# Nanobody changes against a SAV0927 family protein

The target is a SAV0927 family protein from Bacillaceae.

Target sequence: MFESIYAVDEFSNVQHLGYATEERIYNFTLVFSEQFFGKTMVICLQTGKSTLLDFDDVRNISVIKKAFHIKEDPSAHEISALLLSKIPRSNHFEEYS

Starting nanobody (both chains are numbered sequentially): QVQLVESGGGLVQPGGSLRLSCAASGFTISGNLMSWVRQAPGEGFEWVSSIFGGVPLHDGDSAKGRFTTSRDDAKNTLYLQMSNLQPEDTGVYYCATLSLKGTEPGKWSWGQGTQVTVSS

This is the structural model for those sequences.
Amino acid sequence: MFESIYAVDEFSNVQHLGYATEERIYNFTLVFSEQFFGKTMVICLQTGKSTLLDFDDVRNISVIKKAFHIKEDPSAHEISALLLSKIPRSNHFEEYS
Amino acid sequence: QVQLVESGGGLVQPGGSLRLSCAASGFTISGNLMSWVRQAPGEGFEWVSSIFGGVPLHDGDSAKGRFTTSRDDAKNTLYLQMSNLQPEDTGVYYCATLSLKGTEPGKWSWGQGTQVTVSS
Repeated sequence: MFESIYAVDEFSNVQHLGYATEERIYNFTLVFSEQFFGKTMVICLQTGKSTLLDFDDVRNISVIKKAFHIKEDPSAHEISALLLSKIPRSNHFEEYS
Repeated sequence: QVQLVESGGGLVQPGGSLRLSCAASGFTISGNLMSWVRQAPGEGFEWVSSIFGGVPLHDGDSAKGRFTTSRDDAKNTLYLQMSNLQPEDTGVYYCATLSLKGTEPGKWSWGQGTQVTVSS
């Protein structure tokens, strides 16, 4: 005898991105959901990994390298910028320099 | 045509400071990924810092918080403020850029570099 702990329906935005670097091609799927509490689910088809990331995560090169198994610095910076352009900004983002 | 011209390098003593500038032309820096990359003598390239959309990207601990990247969109110029310089910071510092919206994705453009030498 099994019952659901919870079930929630929503309409959400899903974005599919293809991006090519000099080294390789990346395919990302971004799922935006209120169930992710301010994070975005990012799925990388090349690695088979999915990870919940927020604005602070995606601007961190070390997080990007680890999440998507990126070894090349130029690629990690490119992917960071690409995801930064798609992921909602933090409430505390006020400065740039 | 994309051009990046670095300046502000020179000879400084350990503990000193320098401010590097990168004057950009042929594109607007506010819409591009902008990076500082350095190469020490006999070594490979090391990404020092990047900025995109006004947001600094954190690139490990290569400078351990001693370097600050900023830009002046009105002057179309990227800056690197370097403080407490050490001999290990010696190298050629390059400004590099990438457009995420261009027809040539994944293709970086580089300046000619400016020499930074830290020695007694």

Every structure and binding outcome here is a computational prediction, not a measurement.

## I51->V and F52->L

Q: The starting design is the parent, meaning the best so far. In its CDR2, I51 has no steady target contact and F52 rests on target A81. What do I51->V and F52->L do together?

A: Predicted binding is greatly reduced, and the parent stays. The candidate cannot be placed reliably. Losing the aromatic ring may matter, but neither change is isolated.

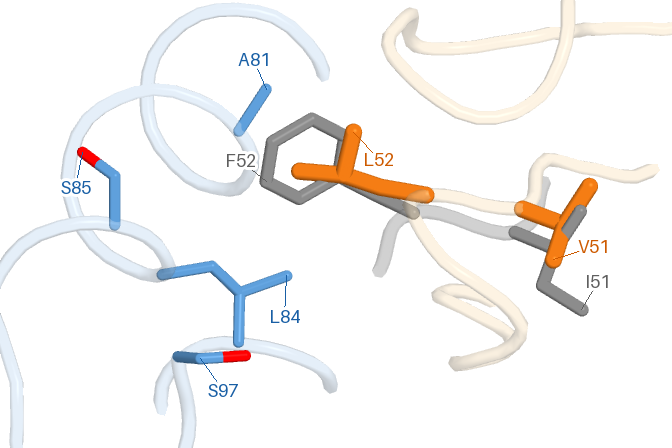
I51->V and F52->L near target A81, L84 and S85, with old side chains gray, new ones orange and target residues blue. The close-ups each come from a single predicted structure, whose polar contacts are dashed; the description keeps to bonds found in a majority of the models.

## G54->K

Q: Binder G54, in CDR2, has no lasting target contact. What follows from G54->K?

A: The candidate is predicted to bind far worse, has no dependable pose and is dropped. The loop may need a backbone shape that glycine adopts most easily.

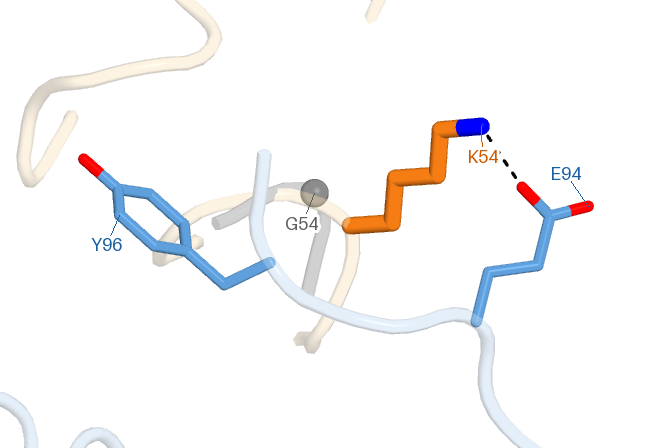
G54->K with target E94 and Y96.

## L57->I

Q: Binder L57, in CDR2, lies against target R59. How does L57->I fare?

A: Predicted binding is improved, making this the parent. I57 meets target I61, S80 and L84, a largely nonpolar patch that plausibly suits it. In CDR3, the S99 backbone gains a hydrogen bond to target Y19, P105 reaches target T21 and K107 reaches target E22, while W108 loses target P74. The benefit may therefore extend beyond position 57.

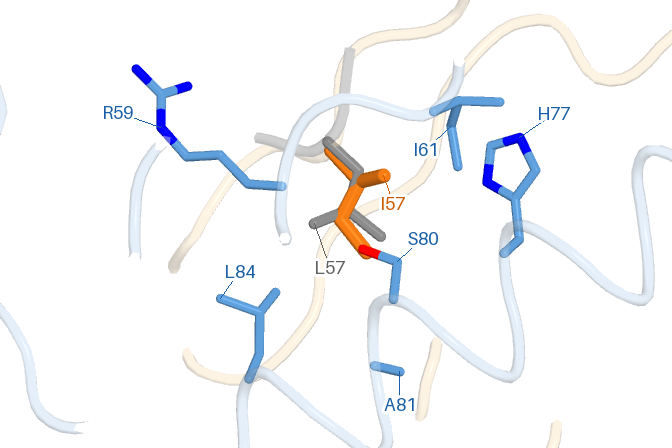
L57->I with target R59, I61, S80 and L84.

## S50->Y and V55->P

Q: In the binder's CDR2, S50 touches and hydrogen-bonds to target H77, while V55 contacts target F55, R59 and L84. What about S50->Y with V55->P?

A: The pair is predicted to bind much worse and is discarded. No reliable complex emerges. Tyrosine could crowd target H77, or proline could distort the loop; their effects cannot be separated.

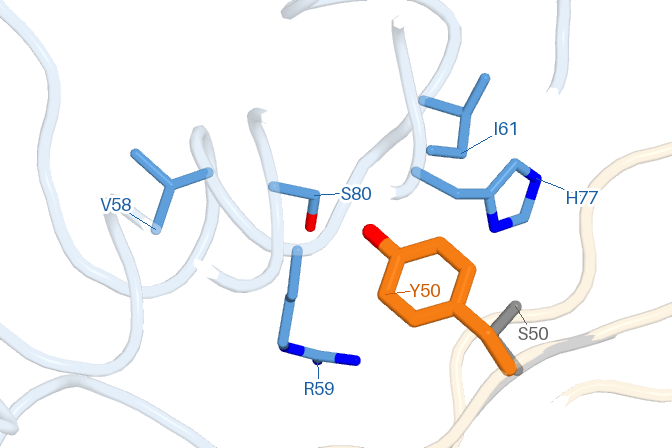
S50->Y laid onto the parent's pose, near target I61, H77 and S80.

## I57->Y

Q: Binder I57 sits against target I61, S80 and L84. What does I57->Y do?

A: Predicted binding falls sharply, so isoleucine stays. The pose becomes uncertain, perhaps because this space fits a branched aliphatic chain but not a long, rigid ring.

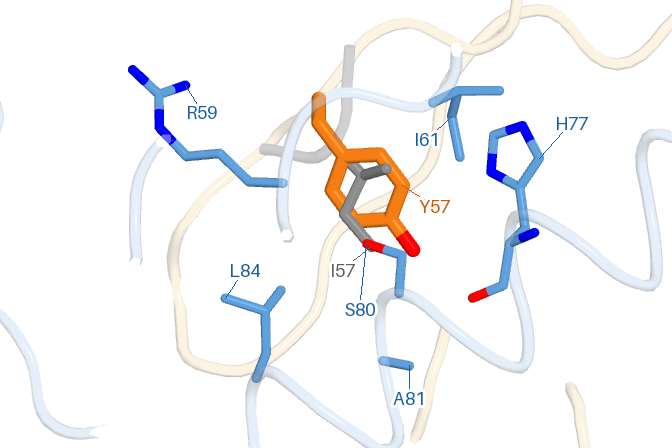
I57->Y laid onto the parent's pose, near target I61, S80 and L84.

## G31->E and P56->V

Q: Binder G31, in CDR1, has no steady contact, and P56, in CDR2, only grazes target R59. What comes of G31->E with P56->V?

A: This candidate is predicted to bind better and becomes the parent. E31 still lacks a steady partner and V56 still grazes target R59. The contacts do not explain the gain, and neither change can be credited alone.

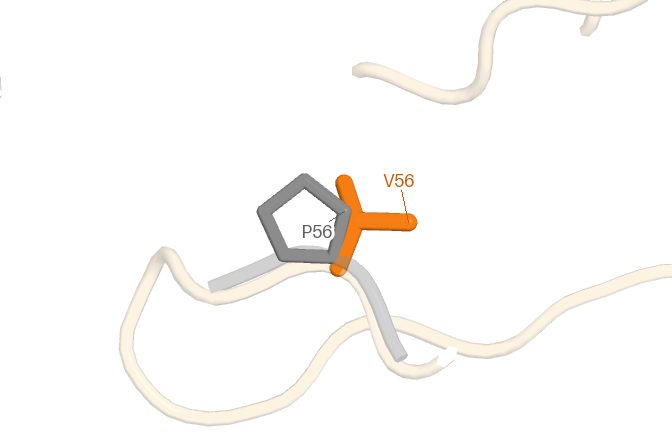
P56->V, with no target residue close enough to draw.

## I57->L

Q: Binder I57 still contacts target I61, S80 and L84. What happens with I57->L in this parent?

A: Predicted binding is essentially unchanged, and I57 is retained. Leucine touches target R59, I61 and L84. Unlike in the starting design, it now reaches the nonpolar patch, suggesting that isoleucine's earlier advantage depends on the surrounding loop.

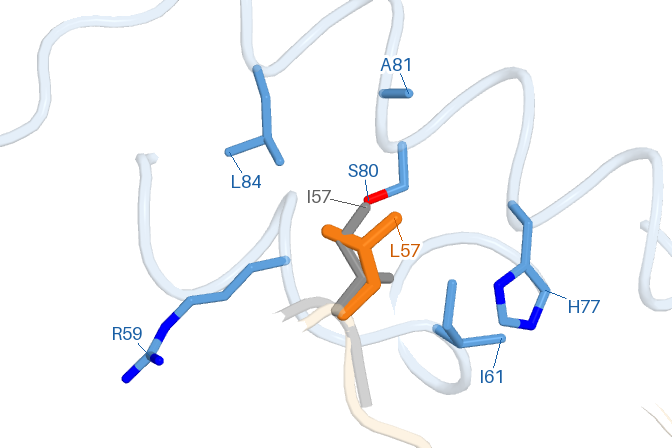
I57->L with target R59, I61, S80 and L84.

## F52->R

Q: Binder F52 covers target A81, on a helix. How does F52->R fare?

A: It is predicted to bind far worse, leaving the parent in place. No convincing pose is found. Charge probably suits this nonpolar spot poorly, and the earlier leucine candidate is also consistent with a need for the ring.

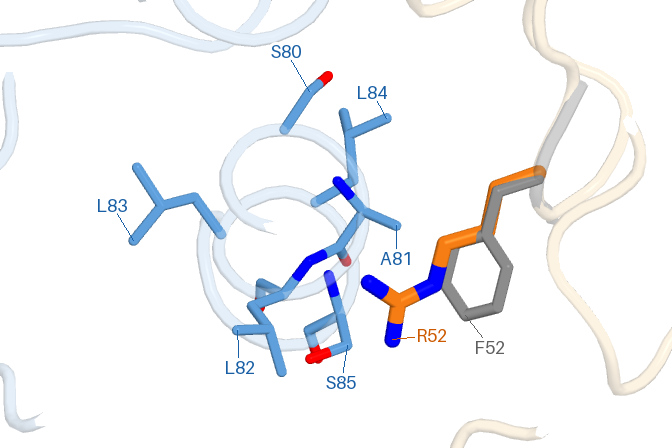
F52->R laid onto the parent's pose, near target A81, L84 and S85.

## G106->A

Q: Binder G106, in CDR3, makes backbone-to-backbone hydrogen bonds with target A20 and E22. What does G106->A do?

A: Predicted binding stays about level, so glycine remains. Alanine keeps those bonds and also touches target Y19 and T21. The backbone pairing seems to matter more than the added methyl group.

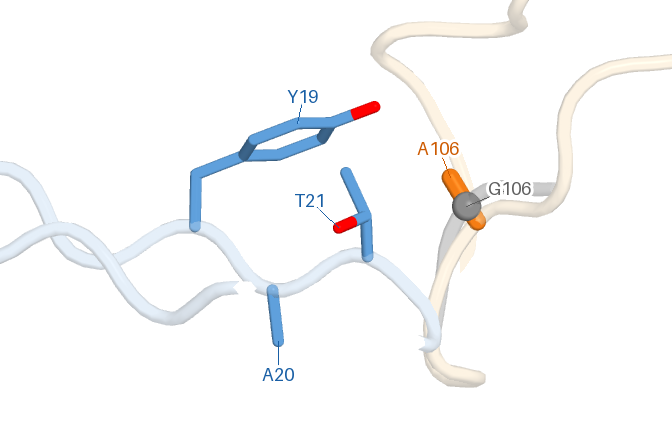
G106->A with target Y19, A20 and T21.

## P105->A

Q: Binder P105, in CDR3, leans on target T21. What follows from P105->A?

A: Predicted binding is reduced, and proline is kept. Alanine only brushes target A20, although binder L33 picks up target H77. Proline probably supplies both contact surface and stiffness beside the backbone pairing.

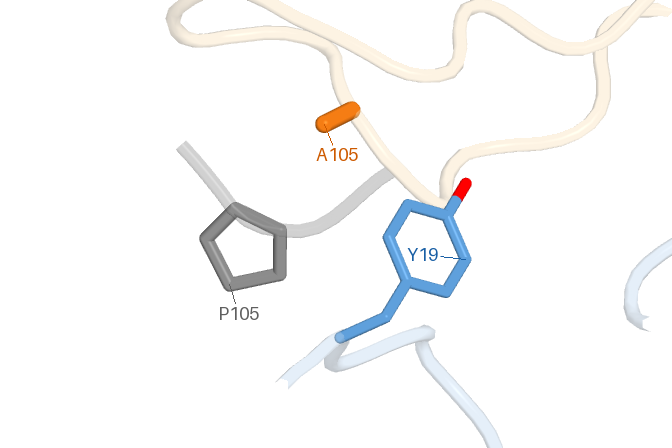
P105->A near target Y19, with the parent laid onto the candidate's pose.

## L98->F

Q: Binder L98, in CDR3, touches target Y19 and E78. What about L98->F?

A: The candidate is predicted to bind worse and is set aside. F98 keeps both partners and adds target T21. Binder L33 gains target H77, binder D59 gains target I61, and the binder L100 backbone hydrogen-bonds to target Y19. These additions leave the decline unexplained: more contact need not mean a better fit.

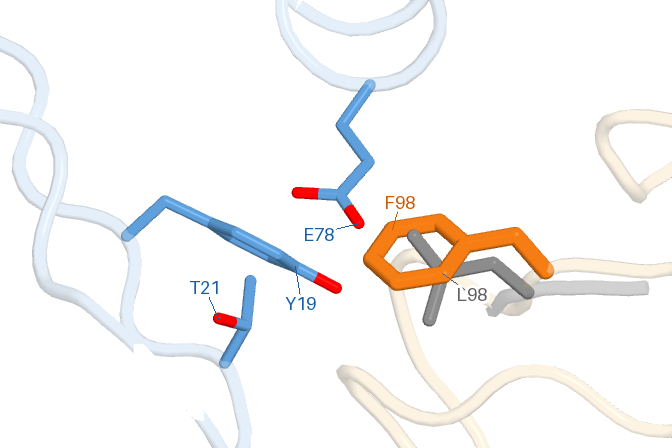
L98->F with target Y19, T21 and E78.

## L100->N

Q: Binder L100, in CDR3, nestles against target Y19 and A81. How does L100->N fare?

A: Predicted binding is much reduced, so leucine stays. Asparagine holds no steady contact. Its polar amide is probably a poor substitute for a hydrophobic bridge between the target's strand and helix.

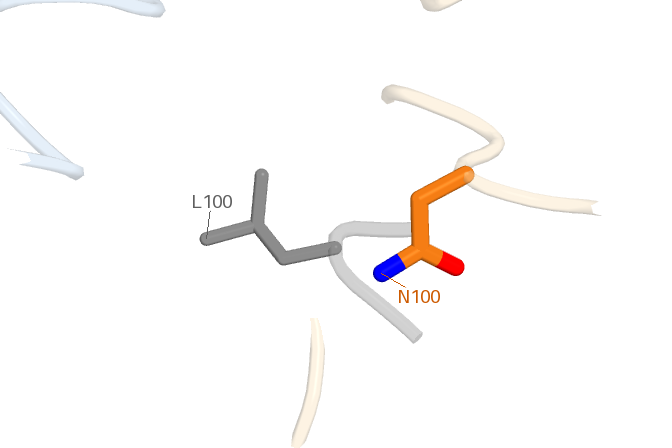
L100->N, with the parent laid onto the candidate's pose and no target residue close enough to draw.

## G54->P

Q: Binder G54 has no steady partner on the target. What does G54->P do?

A: This change is predicted to bind far worse and is rejected. As with lysine, the pose is unreliable. Two such different replacements faring alike suggests that the loop relies on glycine's flexibility or small size.

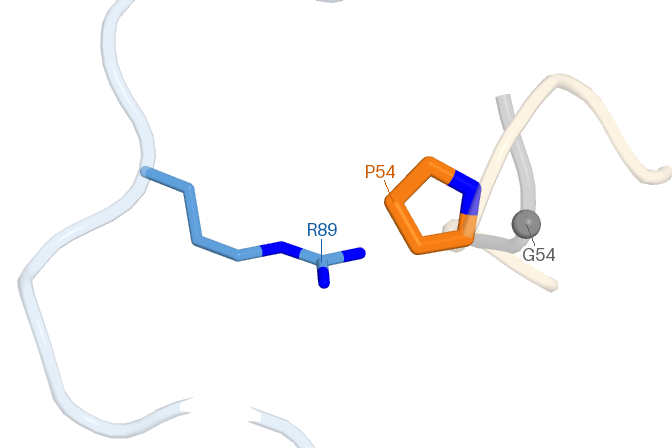
G54->P laid onto the parent's pose, near target R89.

## V55->W

Q: Binder V55 fits against target F55, R59 and L84. What comes of V55->W?

A: Predicted binding drops steeply, and valine remains. Tryptophan only skims target F55, R59 and R89, and loses target L84. It is probably too bulky to settle where valine does.

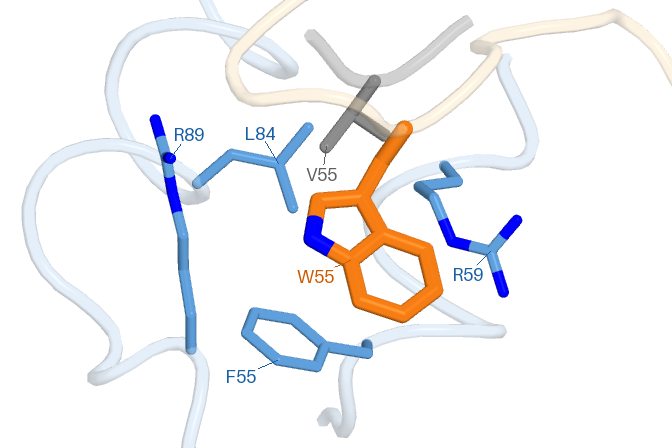
V55->W with target F55, R59, L84 and R89.

## H58->Y

Q: Binder H58, in CDR2, hydrogen-bonds through its backbone to the backbones of target R59 and I61. What happens with H58->Y?

A: The candidate is predicted to bind much worse, so the parent stands. Its placement is uncertain. The larger ring may keep the backbones from pairing.

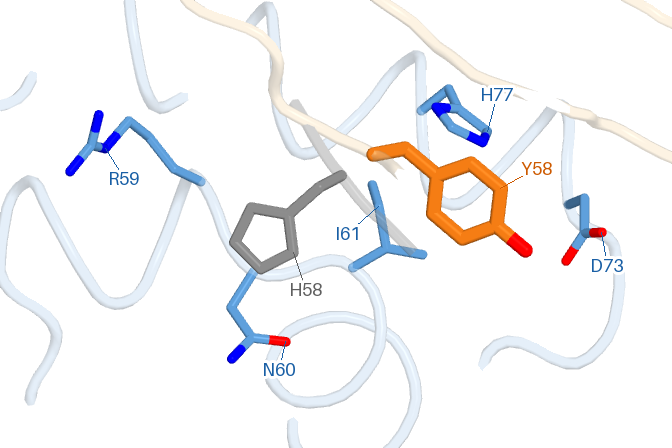
H58->Y with target R59, N60, I61 and H77.

## H58->N

Q: Binder H58 pairs with the backbones of target R59 and I61. What happens with H58->N?

A: Predicted binding is improved, and this becomes the parent. N58 keeps the same hydrogen bonds, so contacts alone do not explain the gain. Taken with tyrosine, it suggests that a smaller side chain accommodates the pairing more easily.

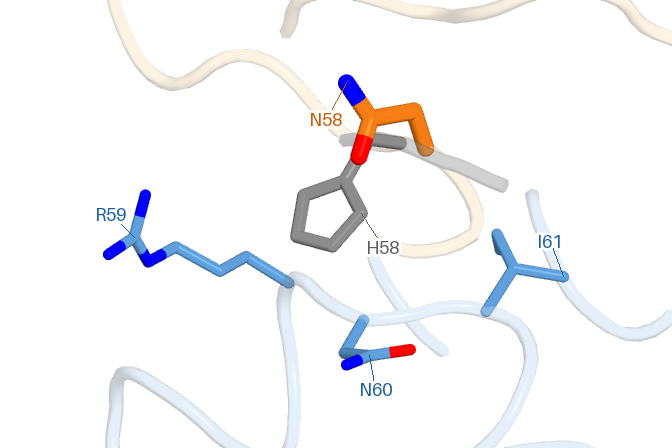
H58->N with target R59, N60 and I61.

## L33->E and D59->W

Q: Binder L33, in CDR1, touches target A81. Binder D59, in CDR2, contacts target I61 and makes a backbone hydrogen bond to target S62. What do L33->E and D59->W do together?

A: Predicted binding is greatly reduced, with no trustworthy pose, and the parent is retained. Charge beside target A81, bulk beside target I61, or both could be responsible.

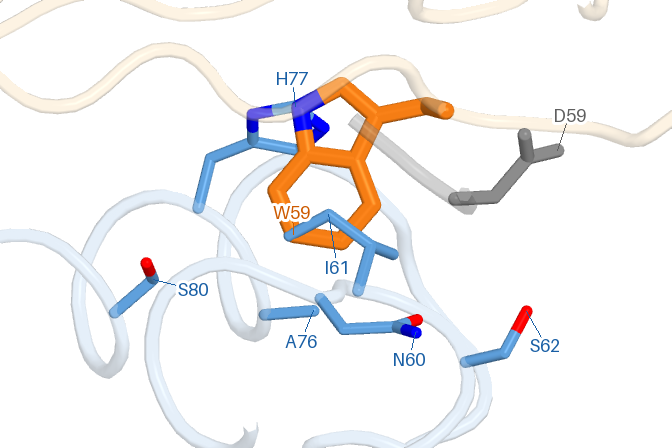
D59->W laid onto the parent's pose, near target I61, S62 and H77.

## What the target wants

The best design carries G31->E, P56->V, L57->I and H58->N. It is predicted to bind far better than the start, and its modelled interface is confident.

Final sequence: QVQLVESGGGLVQPGGSLRLSCAASGFTISENLMSWVRQAPGEGFEWVSSIFGGVVINDGDSAKGRFTTSRDDAKNTLYLQMSNLQPEDTGVYYCATLSLKGTEPGKWSWGQGTQVTVSS

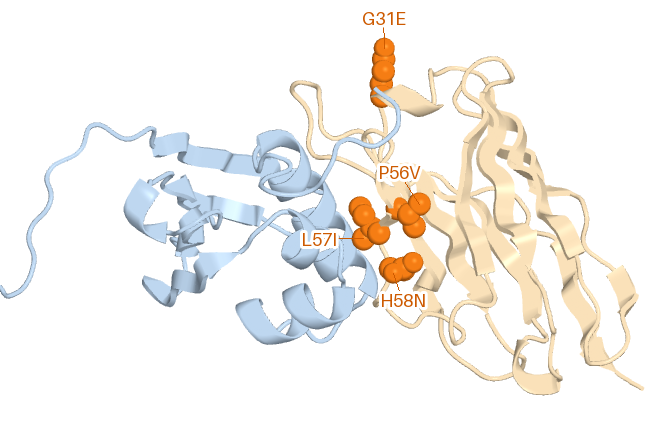
The final complex, with the target pale blue, the binder pale orange and side chains that differ from the start as orange spheres.

The predictions favor nonpolar cover for the target helix bearing A81 and L84. Binder L33, F52 and L100 meet target A81, with L100 also reaching target Y19. A compact valine at binder 55 and isoleucine or leucine at 57 meet target L84.

They also favor backbone pairing on both flanks. Binder 58, best as the small, polar asparagine, pairs with target R59 and I61. Binder G106 pairs with target A20 and E22, supported by proline at 105, and binder S99 bonds to target Y19. Binder W47, S50 and W108 add hydrogen bonds to target D73, H77 and E78 respectively, though none is tested alone.

The predictions argue against larger aromatic rings at binder 55, 57, 58 and 98, charge at 52, a polar side chain at 100, and replacing G54, even though it makes no steady contact.